# Reading a nanobody interface on a Cks protein

The surface covered by this nanobody is a tyrosine-rich loop and the neighbouring strands of the cyclin-dependent kinases regulatory subunit (Cks) from saccharomyceta fungi. Nothing here is measured in a laboratory: structures and outcomes alike are computed predictions.

Target: MSYSQPRPRELTPQEKERIFSFREKYYYSPRYSDDHYEYRHVALPRELLKLIPSDYFTENGTFKILTEEEWRGQLGITQSLGWAHYDCHAPEPHILLFRRAKN

Starting nanobody: EVQLQASGGGFVQPGGSLRLSCAASGAISSRGSMGWFRQAPGKEREFVSAIFVGFEGLHYYADSVKGRFTISRDNSKNTVYLQMNSLRAEDTATYYCAWGKFTSGGGEYYYWGQGTQVTVSS

Computed backbone of the complex, before any changes:
Amino acid sequence: MSYSQPRPRELTPQEKERIFSFREKYYYSPRYSDDHYEYRHVALPRELLKLIPSDYFTENGTFKILTEEEWRGQLGITQSLGWAHYDCHAPEPHILLFRRAKN
Amino acid sequence: EVQLQASGGGFVQPGGSLRLSCAASGAISSRGSMGWFRQAPGKEREFVSAIFVGFEGLHYYADSVKGRFTISRDNSKNTVYLQMNSLRAEDTATYYCAWGKFTSGGGEYYYWGQGTQVTVSS
């Protein structure tokens, strides 16, 4: 996975506290799969998007492809190891698409 | 405990339509996902569509059914529907509904209904 540069900044402690207060409203889909990958979607509350610094987003208003530190460490998305944010869903920018290789 | 009953399958000509229903009992009002899956003979079960309960009507479709299938929910009856239009022979399969709660670190489709057969043939 190749990530765009520069990377989004780290959240301030105050931003992280406020954003993490929404973690109970993060919506984790059940998994589905094809021959190569498992997939999962994570939907953030729409009101959260305006609290996240703009450098997490592209010019089109969708999330940049985030590193694990960014989606787990900064945004508080919690899931098991091996998941990678791999795509955005332009019609629904609050949804992050994750996949993990099947082994 | 959740119990699911899928119904509405049948025989239909190509280009036709069917509406599947998945009626649920139990605590489906908590945050979760109701999904439709299908399995054709000799193939692995594949994802078709899902709707998320407790989040503004969020729903998804597999690429193979986008534009032809519509998932919806009747809140008053605890029932999810799959409207299948422009049916094709490759849509022939046993269709299953499933439900899973969301948890920290991810959810699973833990509860499965009995399948309902959809056959598309001329």

Numbering runs sequentially along each chain, without an antibody scheme. Mutations always belong to the binder, and each variant is compared with the template, the best design so far.

## Around target Pro30 and Ala43

Q: In CDR3, Tyr109 rests on target Pro30, while Gly105 has no lasting contact. Is G105S with Y109F predicted to hurt binding?

A: Yes, and the variant has no reliably modelled placement. Losing the tyrosine hydroxyl or restricting a flexible glycine could be responsible, but the two cannot be separated.

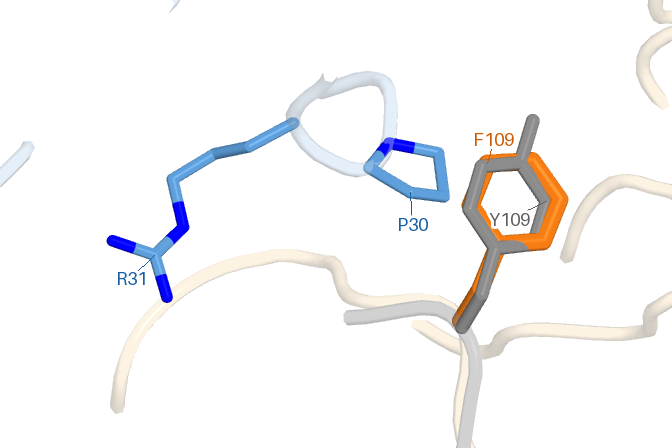
Y109F near target Pro30 and Arg31, with the old side chain gray, the new one orange and target residues blue. Only one of the repeated predictions is pictured each time, with dashes for its possible hydrogen bonds; the discussion ignores those that don't recur across predictions.

Q: Ser33 in CDR1 meets target Pro30, and Phe55 in CDR2 covers target Ala43. How does predicted binding respond to S33F with F55T?

A: It is impaired, and the complex becomes uncertain. Phenylalanine may crowd the proline, or threonine may leave the alanine's nonpolar surface uncovered.

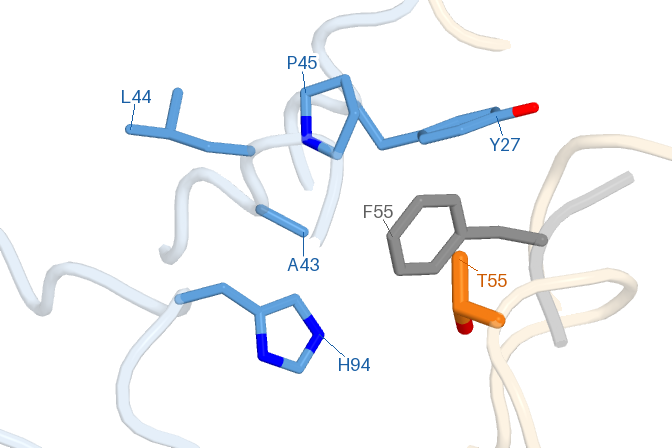
F55T near target Tyr27, Ala43 and Pro45.

Q: Gly100 in CDR3 only grazes target Pro30. Do the predictions argue for avoiding G100F?

A: Yes, predicted binding drops, with no dependable docking arrangement. Aromatic rings often stack well on proline, but this position probably lacks room for one.

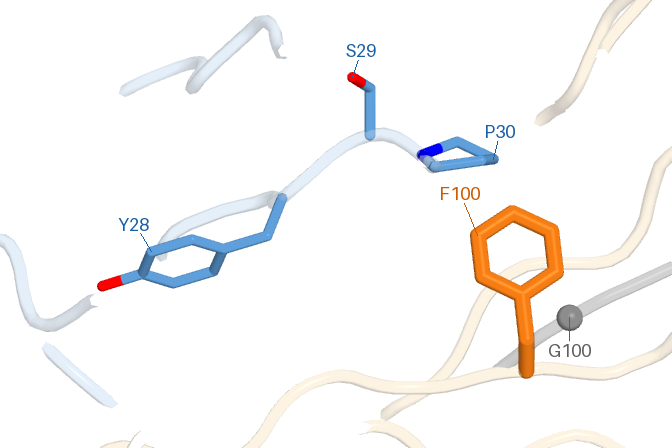
G100F beside target Tyr28, Ser29 and Pro30.

Q: Gly32 in CDR1 makes no consistent contact with the target. Should I expect G32F to boost binding?

A: No, expect a decline, with the binder's position left unresolved. There is no contact to lose, so the glycine may instead support the shape of CDR1.

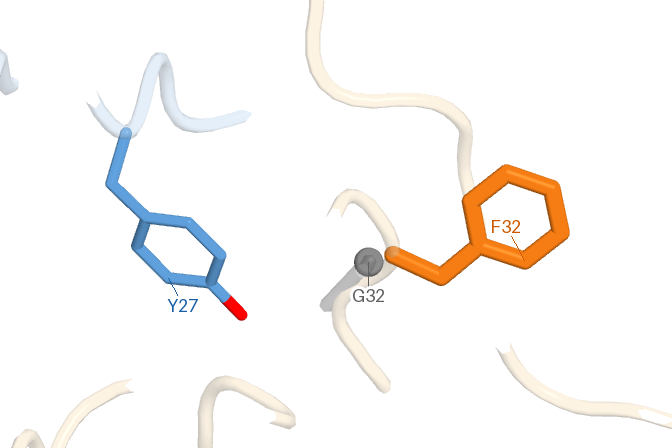
G32F near target Tyr27.

## CDR3 along the target's loop

Q: Phe102 lies across target Tyr27, Tyr28, Ser29 and Pro30. Gly107 lightly brushes target Tyr28 through Arg31, plus Arg40. Is predicted binding preserved with F102Y and G107F?

A: No, it is reduced, and no trustworthy complex emerges. A ring may not fit where the glycine runs so close to the target, though burying the new hydroxyl at 102 could also be costly.

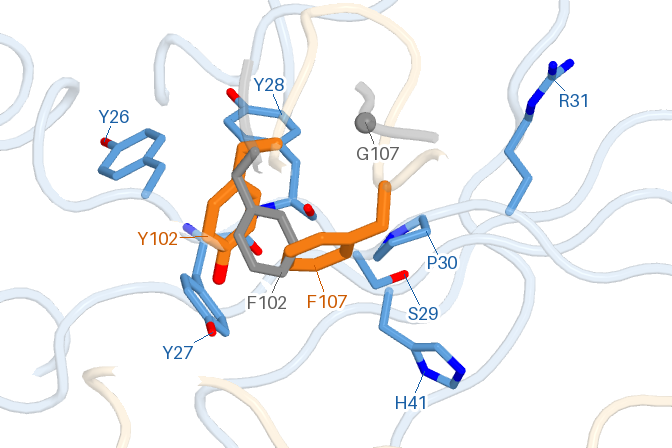
F102Y and G107F along target Tyr26 through Arg31 and His41.

Q: Does F102E, which replaces that same ring over target Tyr27 through Pro30, hurt predicted binding?

A: Yes, and the binder can no longer be placed with confidence. Glutamate removes a broad nonpolar face and puts a charge against tyrosine and proline rings, which probably compensate poorly for the water it must shed.

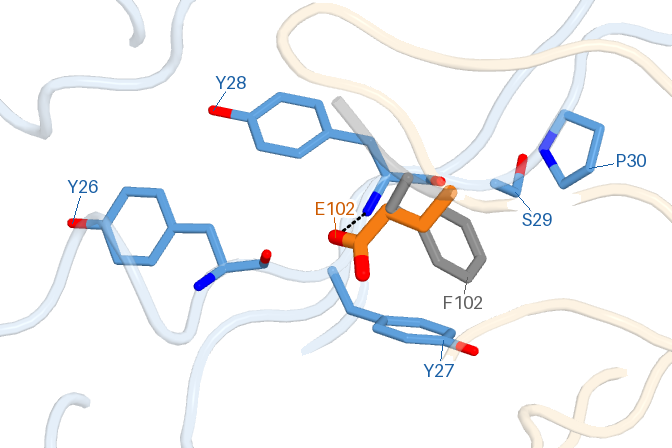
F102E beside target Tyr26 through Pro30.

Q: Glu108 forms a salt bridge with target Arg31, while Gly105 has no regular partner. What is the predicted outcome of G105S with E108T?

A: Binding is predicted to be impaired, and the docking is uncertain. Threonine cannot make the salt bridge, a plausible cost. However, both variants containing G105S fare worse, so the serine may contribute.

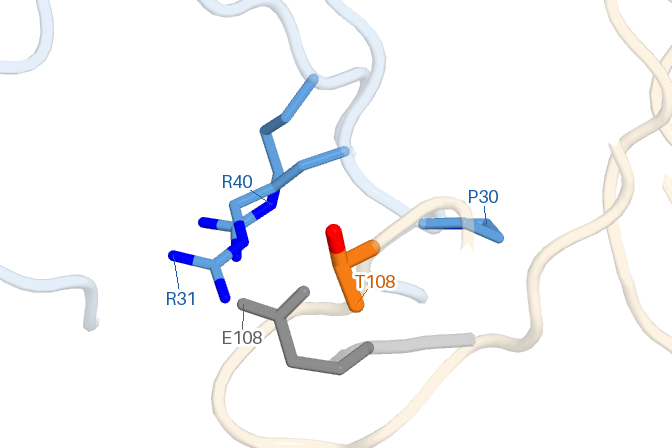
E108T near target Pro30, Arg31 and Arg40.

## Facing target Ser29 and Pro30

Q: Phe52 in CDR2 leans against target Ser29. Should F52L be avoided, going by the predictions?

A: Yes, computed binding falls, without a convincing bound structure. Leucine is also hydrophobic, so the ring's size or flat shape may matter, either against the target or in supporting nearby binder loops.

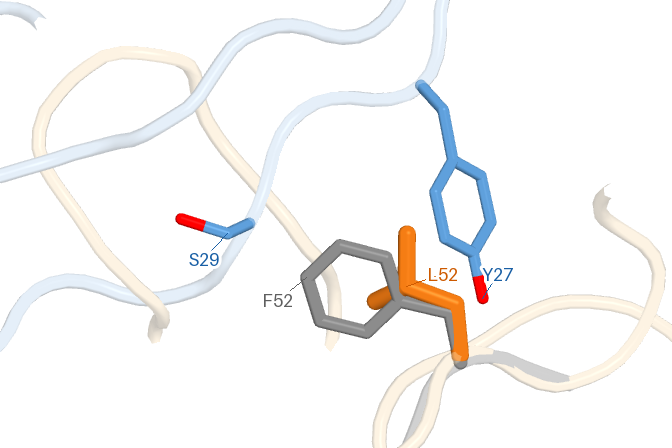
F52L near target Tyr27 and Ser29.

Q: In CDR1, Gly32 has no stable partner and Ser33 touches target Pro30. Should I expect a boost from G32H with S33D?

A: No, the prediction is a decline, with an ill-defined complex. Histidine may distort the loop, or aspartate may bring an unwelcome charge to the proline. The template is still the starting nanobody.

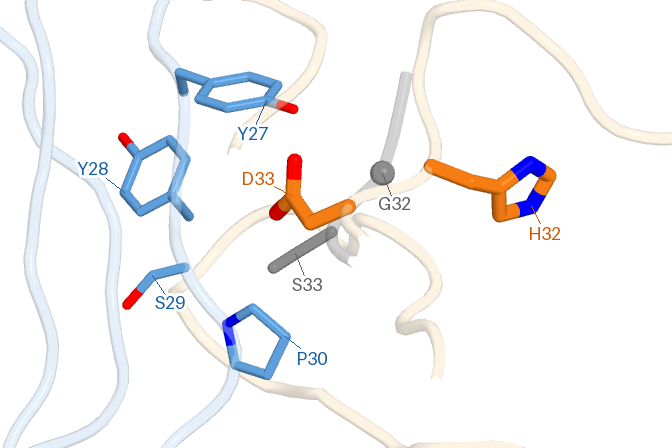
G32H and S33D near target Tyr27 through Pro30.

Q: Phe102 in CDR3 spans target Tyr27 through Pro30. Is modelled binding preserved in the F102W variant?

A: It is preserved and improved in the prediction, and this variant becomes the template. Trp102 keeps those contacts and also reaches target His41 and Ala43, although binder Phe52 loses its contact with target Ser29. The larger indole probably helps by bridging the target's loop and adjacent strand, which phenylalanine does not do and glutamate is ill suited to do.

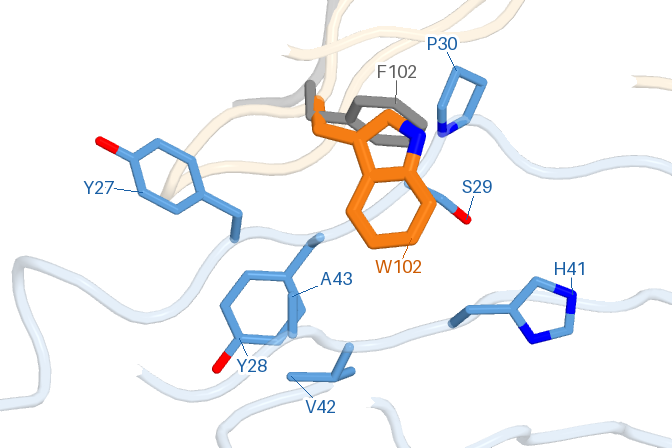
F102W among target Tyr27 through Pro30, His41 and Ala43.

## The target's strands and the flanks of CDR3

Q: In this template, Leu58 of CDR2 contacts target His89 and Ile95, and Lys101 of CDR3 skims target Tyr28 and Pro30. Is L58Y with K101R predicted to hurt binding?

A: No, it is predicted to help greatly, and both mutations enter the template. Tyr58 keeps leucine's partners, adds contact with target His41 and Glu92, and hydrogen-bonds to that histidine. Arg101 remains as peripheral as the lysine, while binder Gly107 gains a backbone-to-backbone hydrogen bond with target Arg31.

Tyrosine seems well suited here, offering a ring for the isoleucine and a polar tip for the histidine. The contacts point to position 58, but arginine could also help by shaping CDR3.

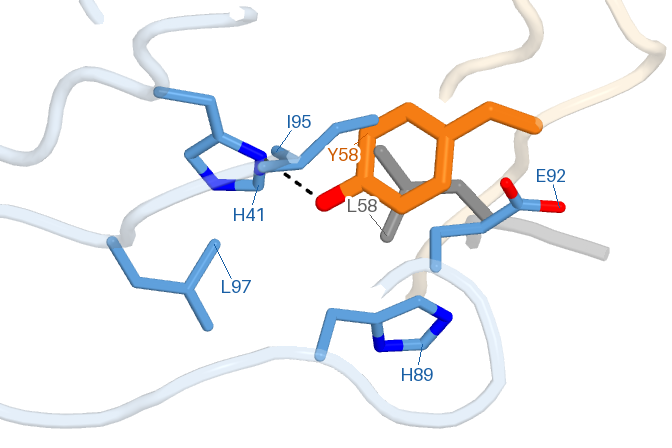
L58Y among target His41, His89, Glu92 and Ile95.

Q: Gly100 still has only a glancing contact with target Pro30. How does G100L affect predicted binding?

A: It impairs it, so glycine stays. Leu100 does settle against the proline, and binder Glu108 gains contacts with target Pro30 and Arg31, including a hydrogen bond to the arginine's backbone. But binder Gly107 loses its backbone bond, and binder Tyr109 leaves the proline. As with phenylalanine, bulk here probably displaces CDR3, costing more than the new contacts return.

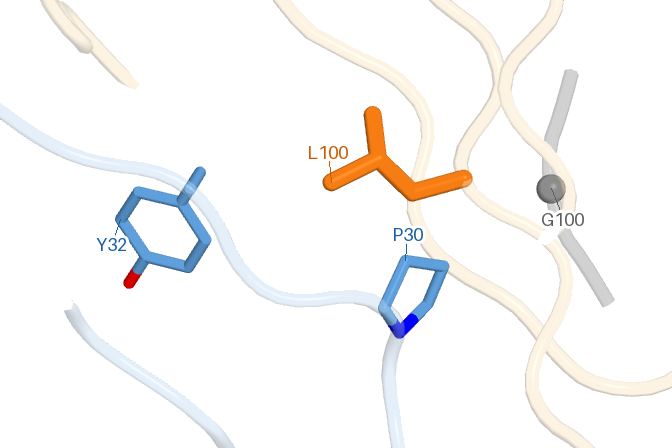
G100L near target Pro30 and Tyr32.

Q: Tyr58 hydrogen-bonds to target His41 and also contacts target His89, Glu92 and Ile95. Gly105 just reaches target Tyr28. Do the predictions warn against Y58F with G105A?

A: Yes, predicted binding drops sharply. Phe58 retains target His89 and Glu92 but loses His41 and Ile95. Ala105 still only grazes target Tyr28, and the backbone bond from binder Gly107 disappears. The hydroxyl may anchor the ring at 58, though alanine could independently disturb CDR3.

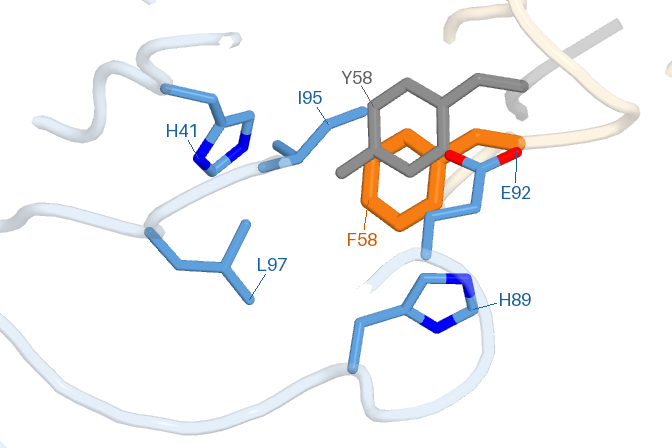
Y58F near target His41, His89, Glu92 and Ile95.

Q: In CDR3, Ser104 makes faint contact with target Tyr26 and Tyr28, and Tyr110 has no persistent partner. Should I expect S104N with Y110D to boost binding?

A: Yes, a boost is predicted, and both mutations are carried forward. Asn104 hydrogen-bonds to the backbone of target Arg23 and Tyr26 and rests against target Glu24. Its longer amide side chain seems to reach backbone groups at the end of a helix that serine misses. Asp110 gains no contact, but an indirect contribution cannot be excluded.

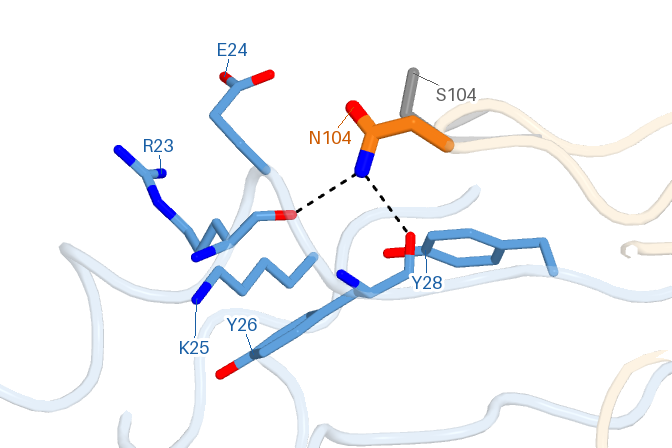
S104N beside target Arg23, Glu24 and Tyr26.

## CDR1 and the edges of the site

Q: Neither Ile28 nor Met34 in CDR1 holds a contact with the target. Is predicted binding preserved with I28L and M34L?

A: Yes, it is essentially preserved, and the template stays as it is. Neither leucine engages the target, and these conservative hydrophobic exchanges probably leave the binding surface much the same.

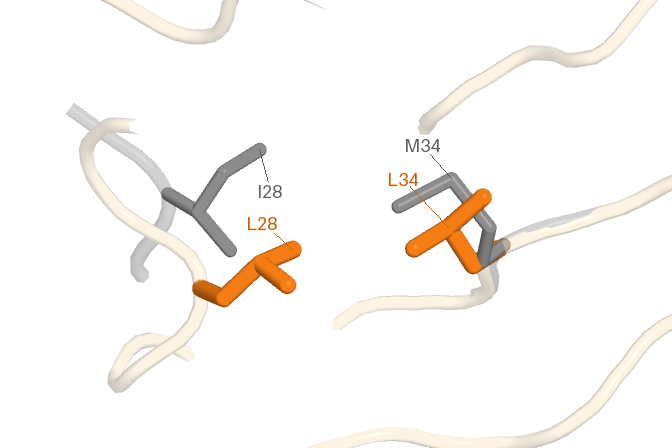
I28L and M34L, with no target residue close enough to be drawn.

Q: Tyr58 now contacts target His41, Glu92 and Ile95, hydrogen-bonding to the histidine, and Gly100 brushes target Pro30. Does Y58E with G100L hurt predicted binding?

A: Yes, severely, leaving no credible bound arrangement. Glutamate gives up the ring and may be repelled by target Glu92. G100L is unfavourable alone in an earlier template, though that complex remains defined, so both mutations may contribute.

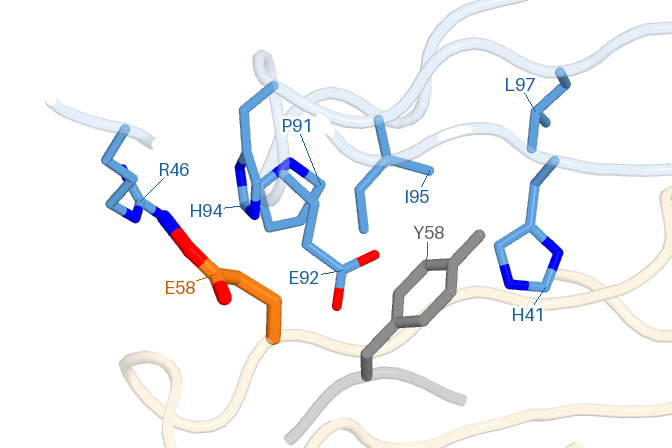
Y58E near target His41, Glu92 and Ile95.

## The whole interface

The best design overall carries L58Y, K101R, F102W, S104N and Y110D. Its predicted binding is far better than the starting nanobody's, and its interface is modelled with confidence.

Final nanobody: EVQLQASGGGFVQPGGSLRLSCAASGAISSRGSMGWFRQAPGKEREFVSAIFVGFEGYHYYADSVKGRFTISRDNSKNTVYLQMNSLRAEDTATYYCAWGRWTNGGGEYDYWGQGTQVTVSS

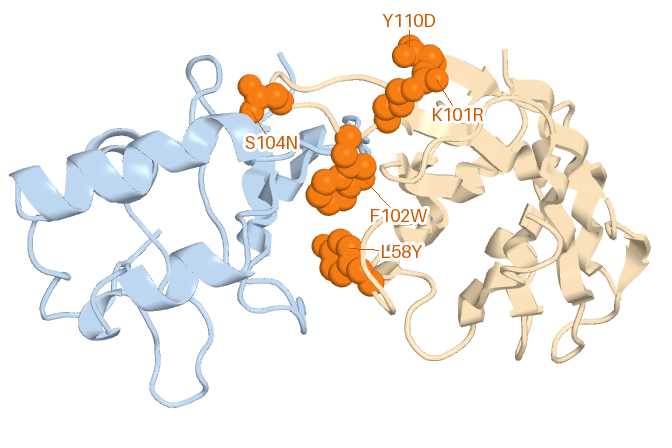
The final complex, with the target pale blue, the binder pale orange and side chains that differ from the start as orange spheres.

The predictions favor a large aromatic at binder position 102, with tryptophan joining target Tyr27 through Pro30 to His41 and Ala43. They also favor tyrosine at 58, covering target Ile95 and hydrogen-bonding to His41, and asparagine at 104, reaching the target's backbone. Those two preferences are less certain because each comes from paired mutations.

Around this core, binder Thr103 and Gly107 make backbone hydrogen bonds with target Tyr28 and Arg31, respectively. Binder Glu108 and Glu44 form salt bridges with target Arg31 and Lys102. More binder rings complete the cover: Phe55 on target Ala43, Tyr109 on Pro30, Phe47 on Tyr32, and Tyr60 on Tyr32 and His41. The binder's own Arg31 lies against target Tyr27.

The predictions disfavor bulk at binder Gly32 and Gly100, leucine at 52 and glutamate at 102. Paired mutations also suggest caution about replacing Ser33, Gly105 or Gly107, or removing the ring or hydroxyl at 58. In these models, the target favors broad aromatic contacts and well-placed hydrogen bonds, on loops that keep their glycines.